Q: What is the target?

A: It is bL9, a protein of the large subunit of the bacterial ribosome. The site is a surface of beta strands bordered by a helix, with both hydrophobic and charged side chains.

Q: The target sequence is: MEVILRQAVEKLGNPGDVVTVSNGYARNFLLPRGVAFEATEGNKKRIAQEKARLEAAESERRQTASEFAKVLEEVSITFAARVGEEGKLFGSVTAADIAQQLEAQGHKVERRQIDLHEPIKALGVYRVPIKLHADVKPEIKVWVIKQ

The starting 80-residue minibinder is: RLMQRLIELMDKLSRKIGLTKEQEEMFEKWVKGGEEKYEEIFKELMKKVRKKVKSEEAKELLKQSEETFKMLMEEIRRRQ

Structure prediction before any mutation:
Amino acid sequence: MEVILRQAVEKLGNPGDVVTVSNGYARNFLLPRGVAFEATEGNKKRIAQEKARLEAAESERRQTASEFAKVLEEVSITFAARVGEEGKLFGSVTAADIAQQLEAQGHKVERRQIDLHEPIKALGVYRVPIKLHADVKPEIKVWVIKQ
Amino acid sequence: RLMQRLIELMDKLSRKIGLTKEQEEMFEKWVKGGEEKYEEIFKELMKKVRKKVKSEEAKELLKQSEETFKMLMEEIRRRQ
């Protein structure tokens, strides 16, 4: 008999998989425990609809991220910093500083979304990626200028 | 304040007209450079940028950038 898994079952499959098992195993173990349900045409249609809803939600999140990316690509933030010997900053510009400035401009960006491998310690222009979604990573310009 | 405003104006202008890789490098050198080189590098950059300015919006940004630079240089000379 065909059943649809509701949860991962070792050596059978993952949630949403349609698998063929013995009638006894299905009727006495999988179905009563709610680990799977019968692969009727109604149940197959229901699980397909759940997948479609999850995919639509993911597509909507990706679309929202893409729209925000267009806004962020026009964003520049500027830090005025004191420099010491050899043009080194007395401090640094961190991902937290960048997040704070973005929020001050009305852009909600979390520190962990900011791809900055190490704090900025010198004057310059830095193009910093912002992770909005797995494949949506716009860059903002960060200007570090002498105070 | 003046430097920050100038950076913002020049950034908008560069986005409007599109800079070559060489022109972007000149802009970056200008930001990193000391005050004694601001005027020389800026004038050279603007000479190249002016050739690409065609729209009325870009012309206005160019005018504002040049005015802001004059004010910046006056402020720098006053401190020295």

How do they meet?

A: The binder's first helix runs past the target's Ile145, Thr78, Ser76 and Glu74, its second lies by the target's Gly124, Val125 and Arg127, and both touch target Trp143. Every structure and binding outcome here is a prediction from a modeled interface, not a measurement. Each candidate makes substitutions in the best binder so far, the reference, and is compared with it.

Q: In which direction do valine in place of Ile7, leucine in place of Glu28 and isoleucine in place of Val31 push binding?

A: Upward, by prediction, and this candidate becomes the reference. Positions 7 and 31 keep touching target Trp143 and now also reach Ile145. Position 28 gives up a salt bridge to target Arg127 and rests against Gly124 and Val125. Broader hydrophobic contact may explain the gain, though no single substitution can be credited.

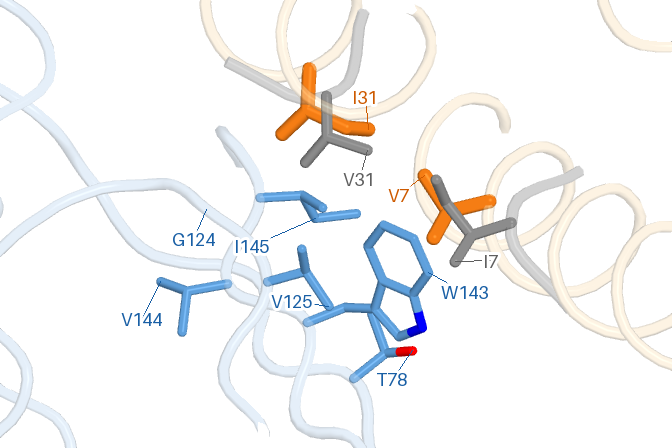
Isoleucine in place of Val31 and valine in place of Ile7 near target Trp143 and Ile145, with old side chains gray, new ones orange and target residues blue. Only one of the repeated predictions is pictured each time, with dashes for its possible hydrogen bonds; the description keeps to bonds found in a majority of the models.

Q: Are aspartate in place of Ser14, leucine in place of Arg15 and tyrosine in place of Leu28 harmful or helpful to the complex?

A: Very harmful, as modeled, and no reliable pose emerges. In the reference, binder Arg15 hydrogen-bonds to target Ser76 and the backbone of Glu73 and Val75. Leucine's side chain cannot, which plausibly contributes.

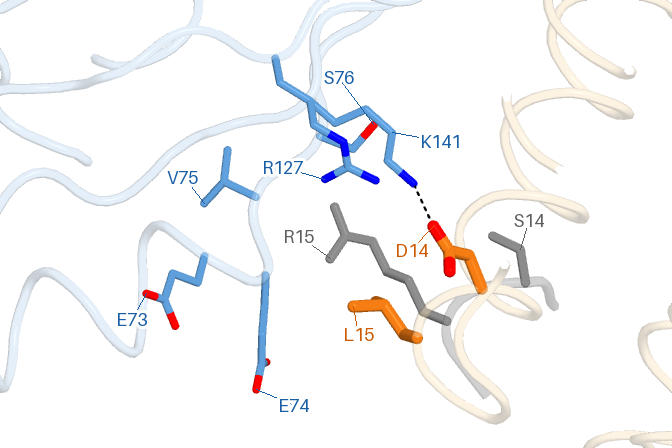
Leucine in place of Arg15 and aspartate in place of Ser14, near target Glu73, Ser76 and Lys141.

Q: Are valine in place of Met3, valine in place of Asp11, phenylalanine in place of Arg15 and glutamate in place of Ile31 likely to strengthen binding?

A: No, they are predicted to weaken it greatly. The binder's placement is uncertain, but it loses the polar groups that engage target Ser76 and Lys141, and puts a charge where its Ile31 meets hydrophobic surface.

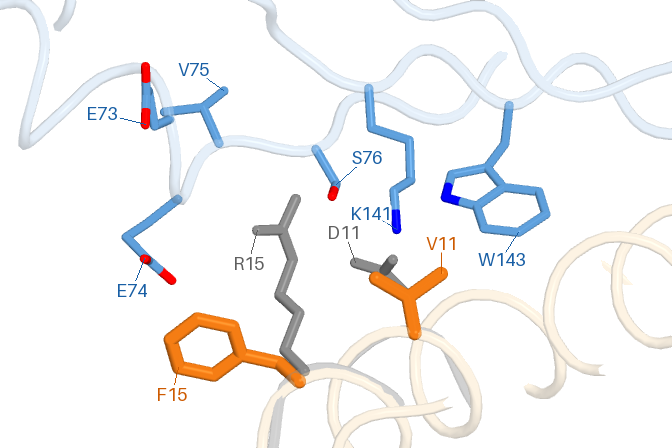
Phenylalanine in place of Arg15 and valine in place of Asp11, laid onto the reference pose near target Ser76, Lys141 and Trp143.

Q: Can you tell me whether asparagine in place of Arg1, isoleucine in place of Gln4, lysine in place of Arg15 and methionine in place of Leu28 improve or worsen binding?

A: They worsen predicted binding. Binder Arg1 has no lasting target contact, so the other positions are likelier causes, but without a trustworthy pose the reason stays open.

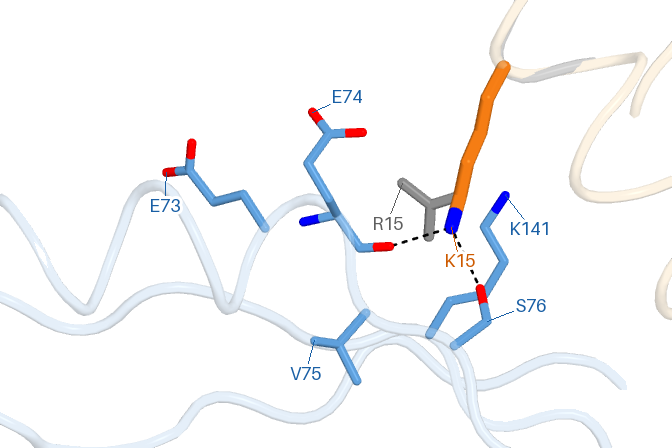
Lysine in place of Arg15, near target Glu73, Glu74 and Ser76.

Q: Do tryptophan in place of Met3, asparagine in place of Glu8 and phenylalanine in place of Asp11 compromise recognition of the target?

A: Yes, severely, in the prediction, which settles on no clear arrangement. Binder Asp11 hydrogen-bonds to target Ser76 and Trp143 and pairs with Lys141, all beyond phenylalanine's chemistry. Positions 3 and 8 only graze the target, though tryptophan's bulk could also matter.

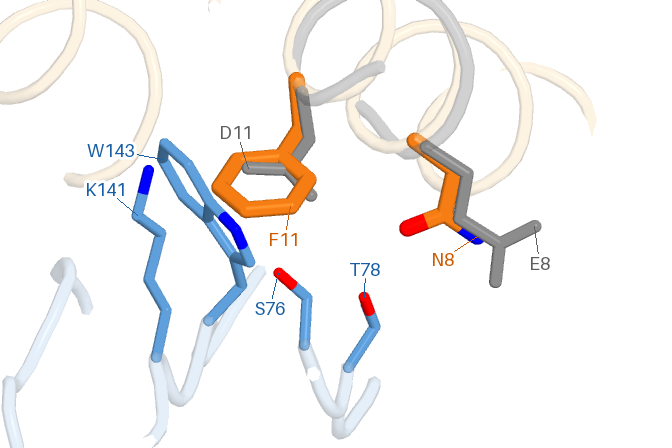
Phenylalanine in place of Asp11 and asparagine in place of Glu8, laid onto the reference pose near target Ser76, Thr78 and Lys141.

Q: In which direction does lysine in place of Arg15, alone, push binding?

A: Downward, as computed. Lysine keeps the hydrogen bond to target Ser76 and finds the backbone of Glu74, but loses those of Glu73 and Val75. Positive charge alone seems insufficient: arginine's broad guanidinium group probably spans these acceptors better.

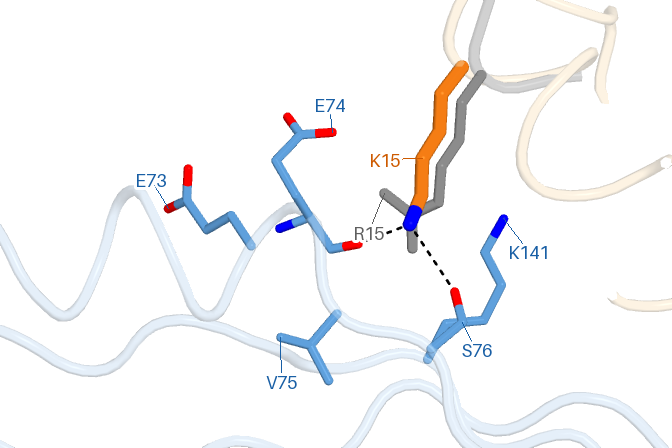
Lysine in place of Arg15, beside target Glu73, Glu74, Val75 and Ser76.

Q: Are valine in place of Gln4, alanine in place of Ser14 and glutamate in place of Lys32 harmful or helpful?

A: Harmful, by prediction. In the reference, position 4 touches target Thr78 and Ile145, position 14 brushes Lys141, and position 32 meets Leu123. The candidate has no dependable pose, and these contacts do not identify a cause.

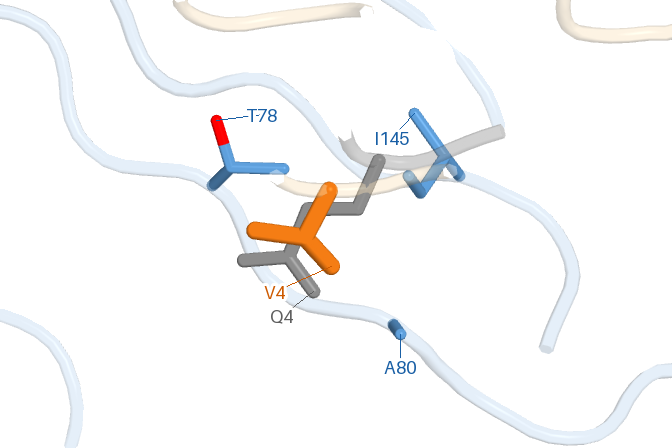
Valine in place of Gln4, near target Thr78, Ala80 and Ile145.

Q: Are alanine in place of Asp11, aspartate in place of Ser14 and phenylalanine in place of Arg15 likely to strengthen binding?

A: No, much weaker binding is expected. The geometry is unresolved, but the side chains that hydrogen-bond to target Ser76 are gone, and an aspartate one helical turn along apparently cannot compensate.

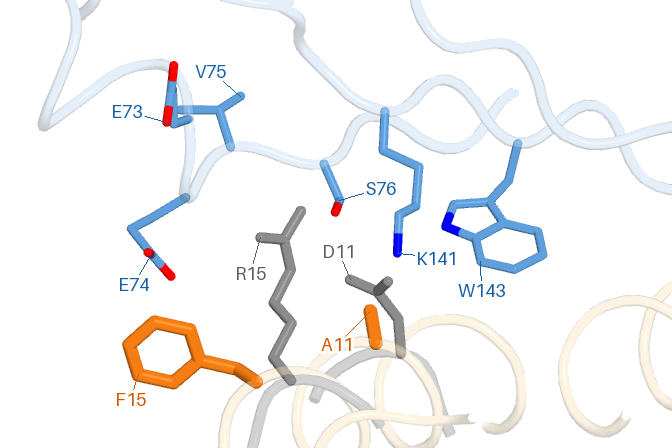
Phenylalanine in place of Arg15 and alanine in place of Asp11, laid onto the reference pose near target Ser76 and Lys141.

Q: Do valine in place of Gln4, glutamine in place of Glu8, glutamate in place of Lys21 and tyrosine in place of Phe27 improve or worsen binding?

A: They improve predicted binding greatly, and all carry forward into the new reference. Tyr27, on the binder's second helix, stays against target Trp143, adds Gly124 and Ile145, and hydrogen-bonds to the backbone of Val144. Binder Gln23 now meets target Trp143, and binder Glu24 gains a salt bridge to target Lys141, although some contacts at positions 4, 11, 15 and 31 lapse. Tyrosine's hydroxyl is an attractive explanation, but its effect is not isolated.

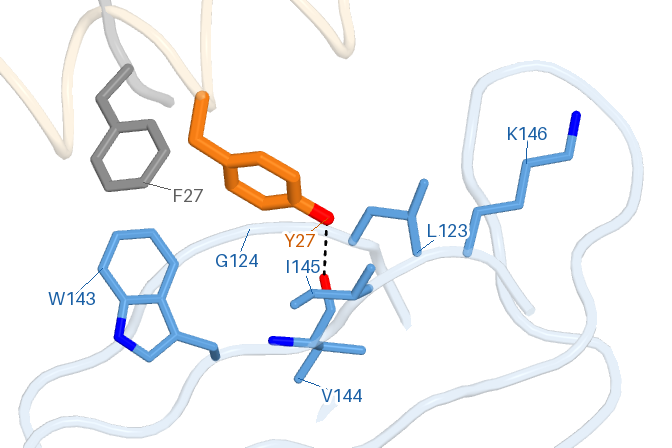
Tyrosine in place of Phe27, near target Gly124, Trp143, Val144 and Ile145.

Q: Does tyrosine in place of Asp11 compromise recognition?

A: Yes, modeled recognition suffers badly, leaving no convincing pose. This lone substitution shows that the position matters. A small carboxylate presumably fits among target Ser76, Lys141 and Trp143 where a large neutral ring does not.

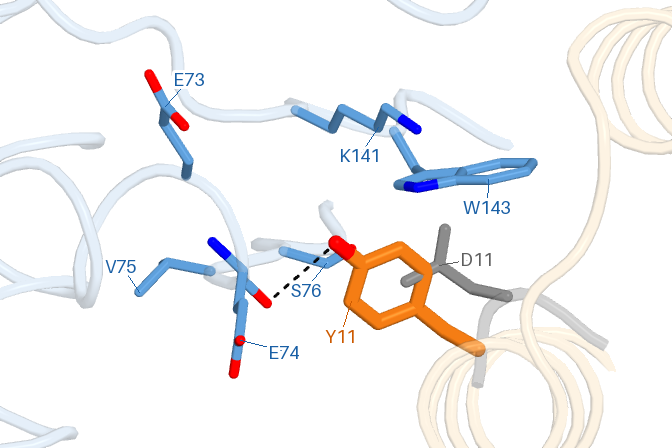
Tyrosine in place of Asp11, near target Ser76, Lys141 and Trp143.

Q: In which direction does leucine in place of Gln23 push binding?

A: Upward, in the prediction, making this the reference. Both side chains lie against target Trp143, but nonpolar leucine probably suits the indole ring better. Hydrogen bonds also return from binder Asp11 to target Trp143 and from binder Arg15 to the target's Val75 backbone.

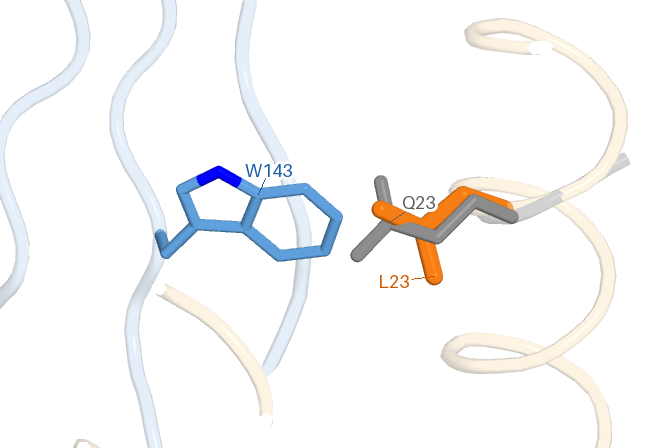
Leucine in place of Gln23, beside target Trp143.

Q: Are leucine in place of Met3, threonine in place of Gln8, tyrosine in place of Asp11 and phenylalanine in place of Tyr27 harmful or helpful?

A: Very harmful, as computed, and the binder cannot be placed reliably. Tyrosine at position 11 is already damaging alone. Phenylalanine also lacks the hydroxyl for bonding to target Val144, but any added cost cannot be separated out.

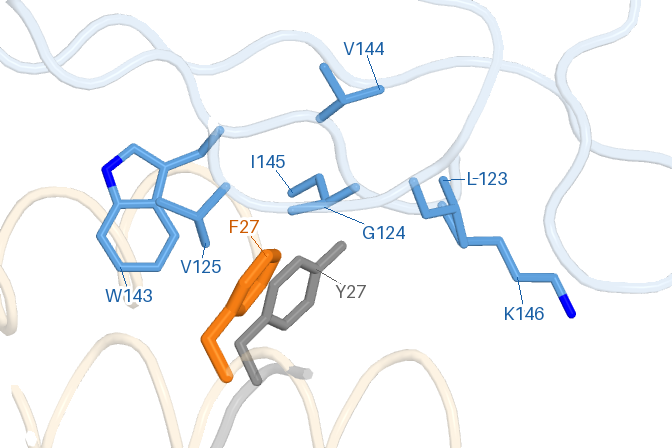
Phenylalanine in place of Tyr27, near target Trp143, Val144 and Ile145.

Q: Is glutamate in place of Lys32 likely to strengthen binding?

A: No, it is predicted to be about neutral, so the reference stands. Neither side chain holds a contact with the target here, which probably explains why reversing the charge matters little.

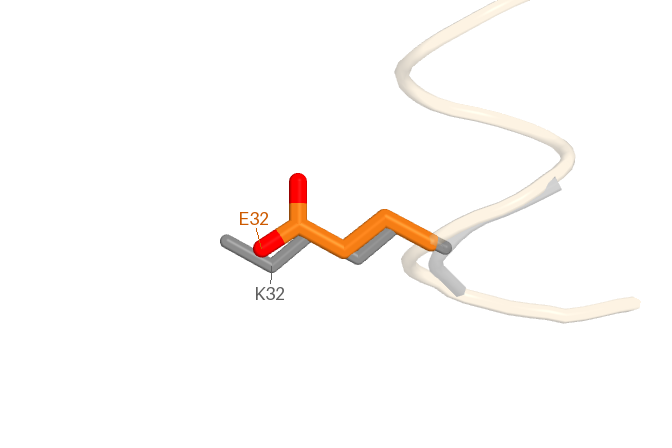
Glutamate in place of Lys32, with no target residue close enough to be drawn.

Q: Can you tell me whether phenylalanine in place of Met3, histidine in place of Val4, asparagine in place of Arg15 and phenylalanine in place of Glu24 improve or worsen binding?

A: They worsen it in the model, and the binder shifts. Position 15 trades its network along target Glu73 to Ser76 for a hydrogen bond to Lys141. Position 24 loses salt bridges to target Arg127 and Lys141, and binder Tyr27 loses its backbone hydrogen bond. New links, from binder His4 to the target's Lys146 backbone and binder Glu21 to target Arg127, apparently fall short of compensating.

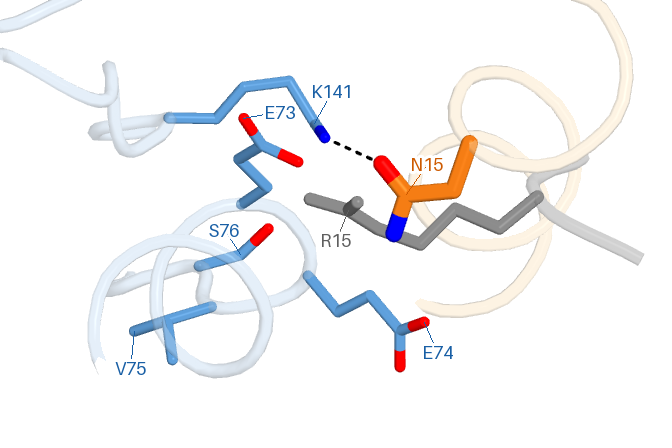
Asparagine in place of Arg15, near target Glu74, Ser76 and Lys141.

Q: Do methionine in place of Gln8, leucine in place of Arg15 and asparagine in place of Leu23 compromise recognition?

A: Yes, predicted recognition declines. Binder Leu15 still touches target Glu74, but without arginine's salt bridge or hydrogen bonds. Binder Asn23 only skims target Trp143, which also loses its hydrogen bond to binder Asp11. Any of these could contribute, while position 8 remains peripheral.

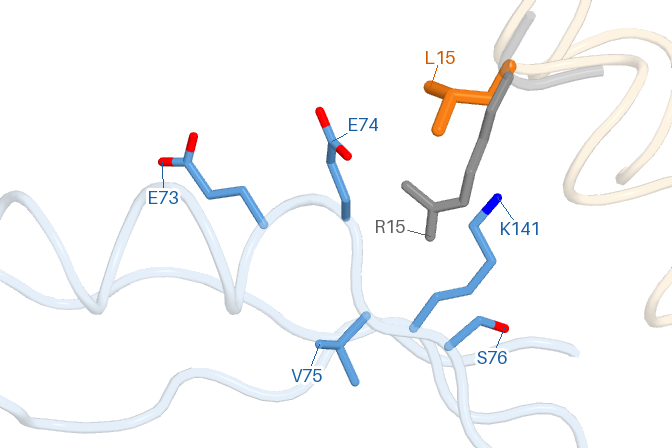
Leucine in place of Arg15, near target Glu73, Glu74 and Ser76.

Q: In which direction do glutamate in place of Gln8, glutamate in place of Arg15 and aspartate in place of Glu24 push binding?

A: Sharply downward, by prediction, with no well-defined pose. An acid at position 15 may repel target Glu74, and the shorter aspartate may struggle to reach target Arg127 and Lys141.

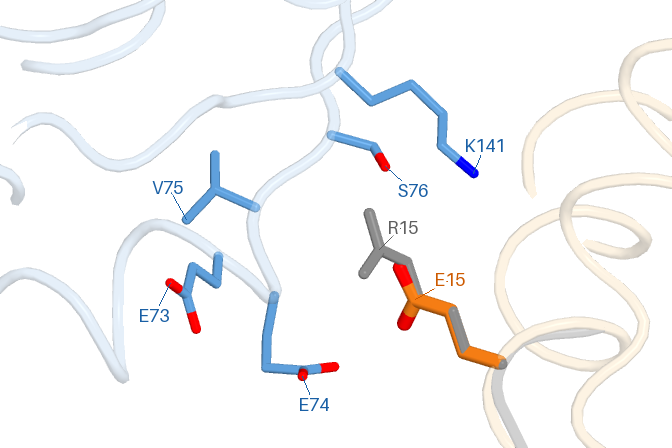
Glutamate in place of Arg15, laid onto the reference pose near target Glu73, Glu74 and Lys141.

Q: Are phenylalanine in place of Val7, leucine in place of Thr20, isoleucine in place of Leu23 and tyrosine in place of Glu24 harmful or helpful?

A: Very harmful, as modeled. The arrangement is uncertain, but tyrosine cannot keep the salt bridges of binder Glu24, and phenylalanine may crowd target Trp143 and Ile145.

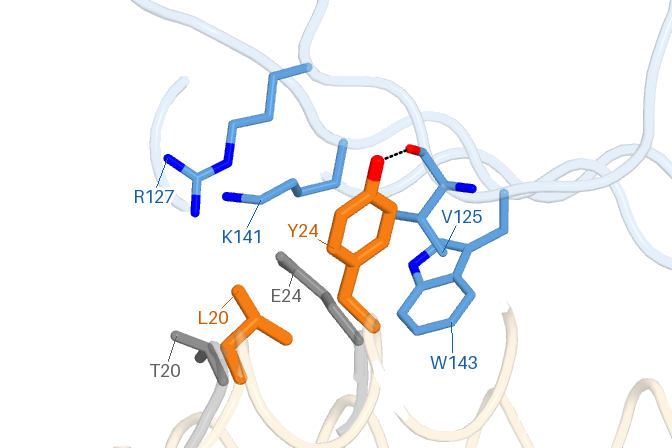
Tyrosine in place of Glu24 and leucine in place of Thr20, near target Arg127, Lys141 and Trp143.

Q: Which design is best overall?

A: The candidate that introduces leucine in place of Gln23, predicted to bind far better than the start. It carries Val4, Val7, Gln8, Glu21, Leu23, Tyr27, Leu28 and Ile31, and its sequence is: RLMVRLVQLMDKLSRKIGLTEELEEMYLKWIKGGEEKYEEIFKELMKKVRKKVKSEEAKELLKQSEETFKMLMEEIRRRQ

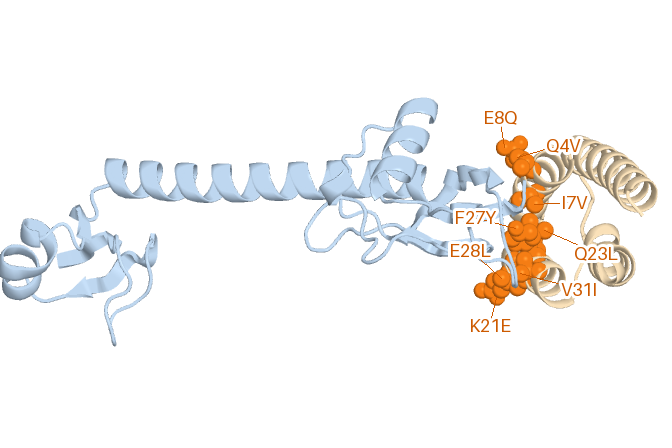
The final complex, with the target pale blue, the binder pale orange and side chains that differ from the start as orange spheres.

Q: What does this target want from a binder?

A: The predictions favor hydrophobic cover for the target's Trp143 and Ile145, supplied by binder Met3, Val4, Val7, Leu23 and Tyr27, whose hydroxyl can also reach the target backbone. Binder Leu28 and Ile31 extend that cover to target Val125 and Leu123. Of these, only Leu23 has its benefit shown in isolation.

Beside that patch, they favor a small acid at position 11 for target Ser76 and Lys141, arginine at 15 for the target's Glu73 to Ser76 stretch and, less certainly, glutamate at 24 for target Arg127 and Lys141. Position 32 tolerates either charge. They disfavor hydrophobic or aromatic replacements for binder Asp11, and every candidate that gives up Arg15, even for lysine.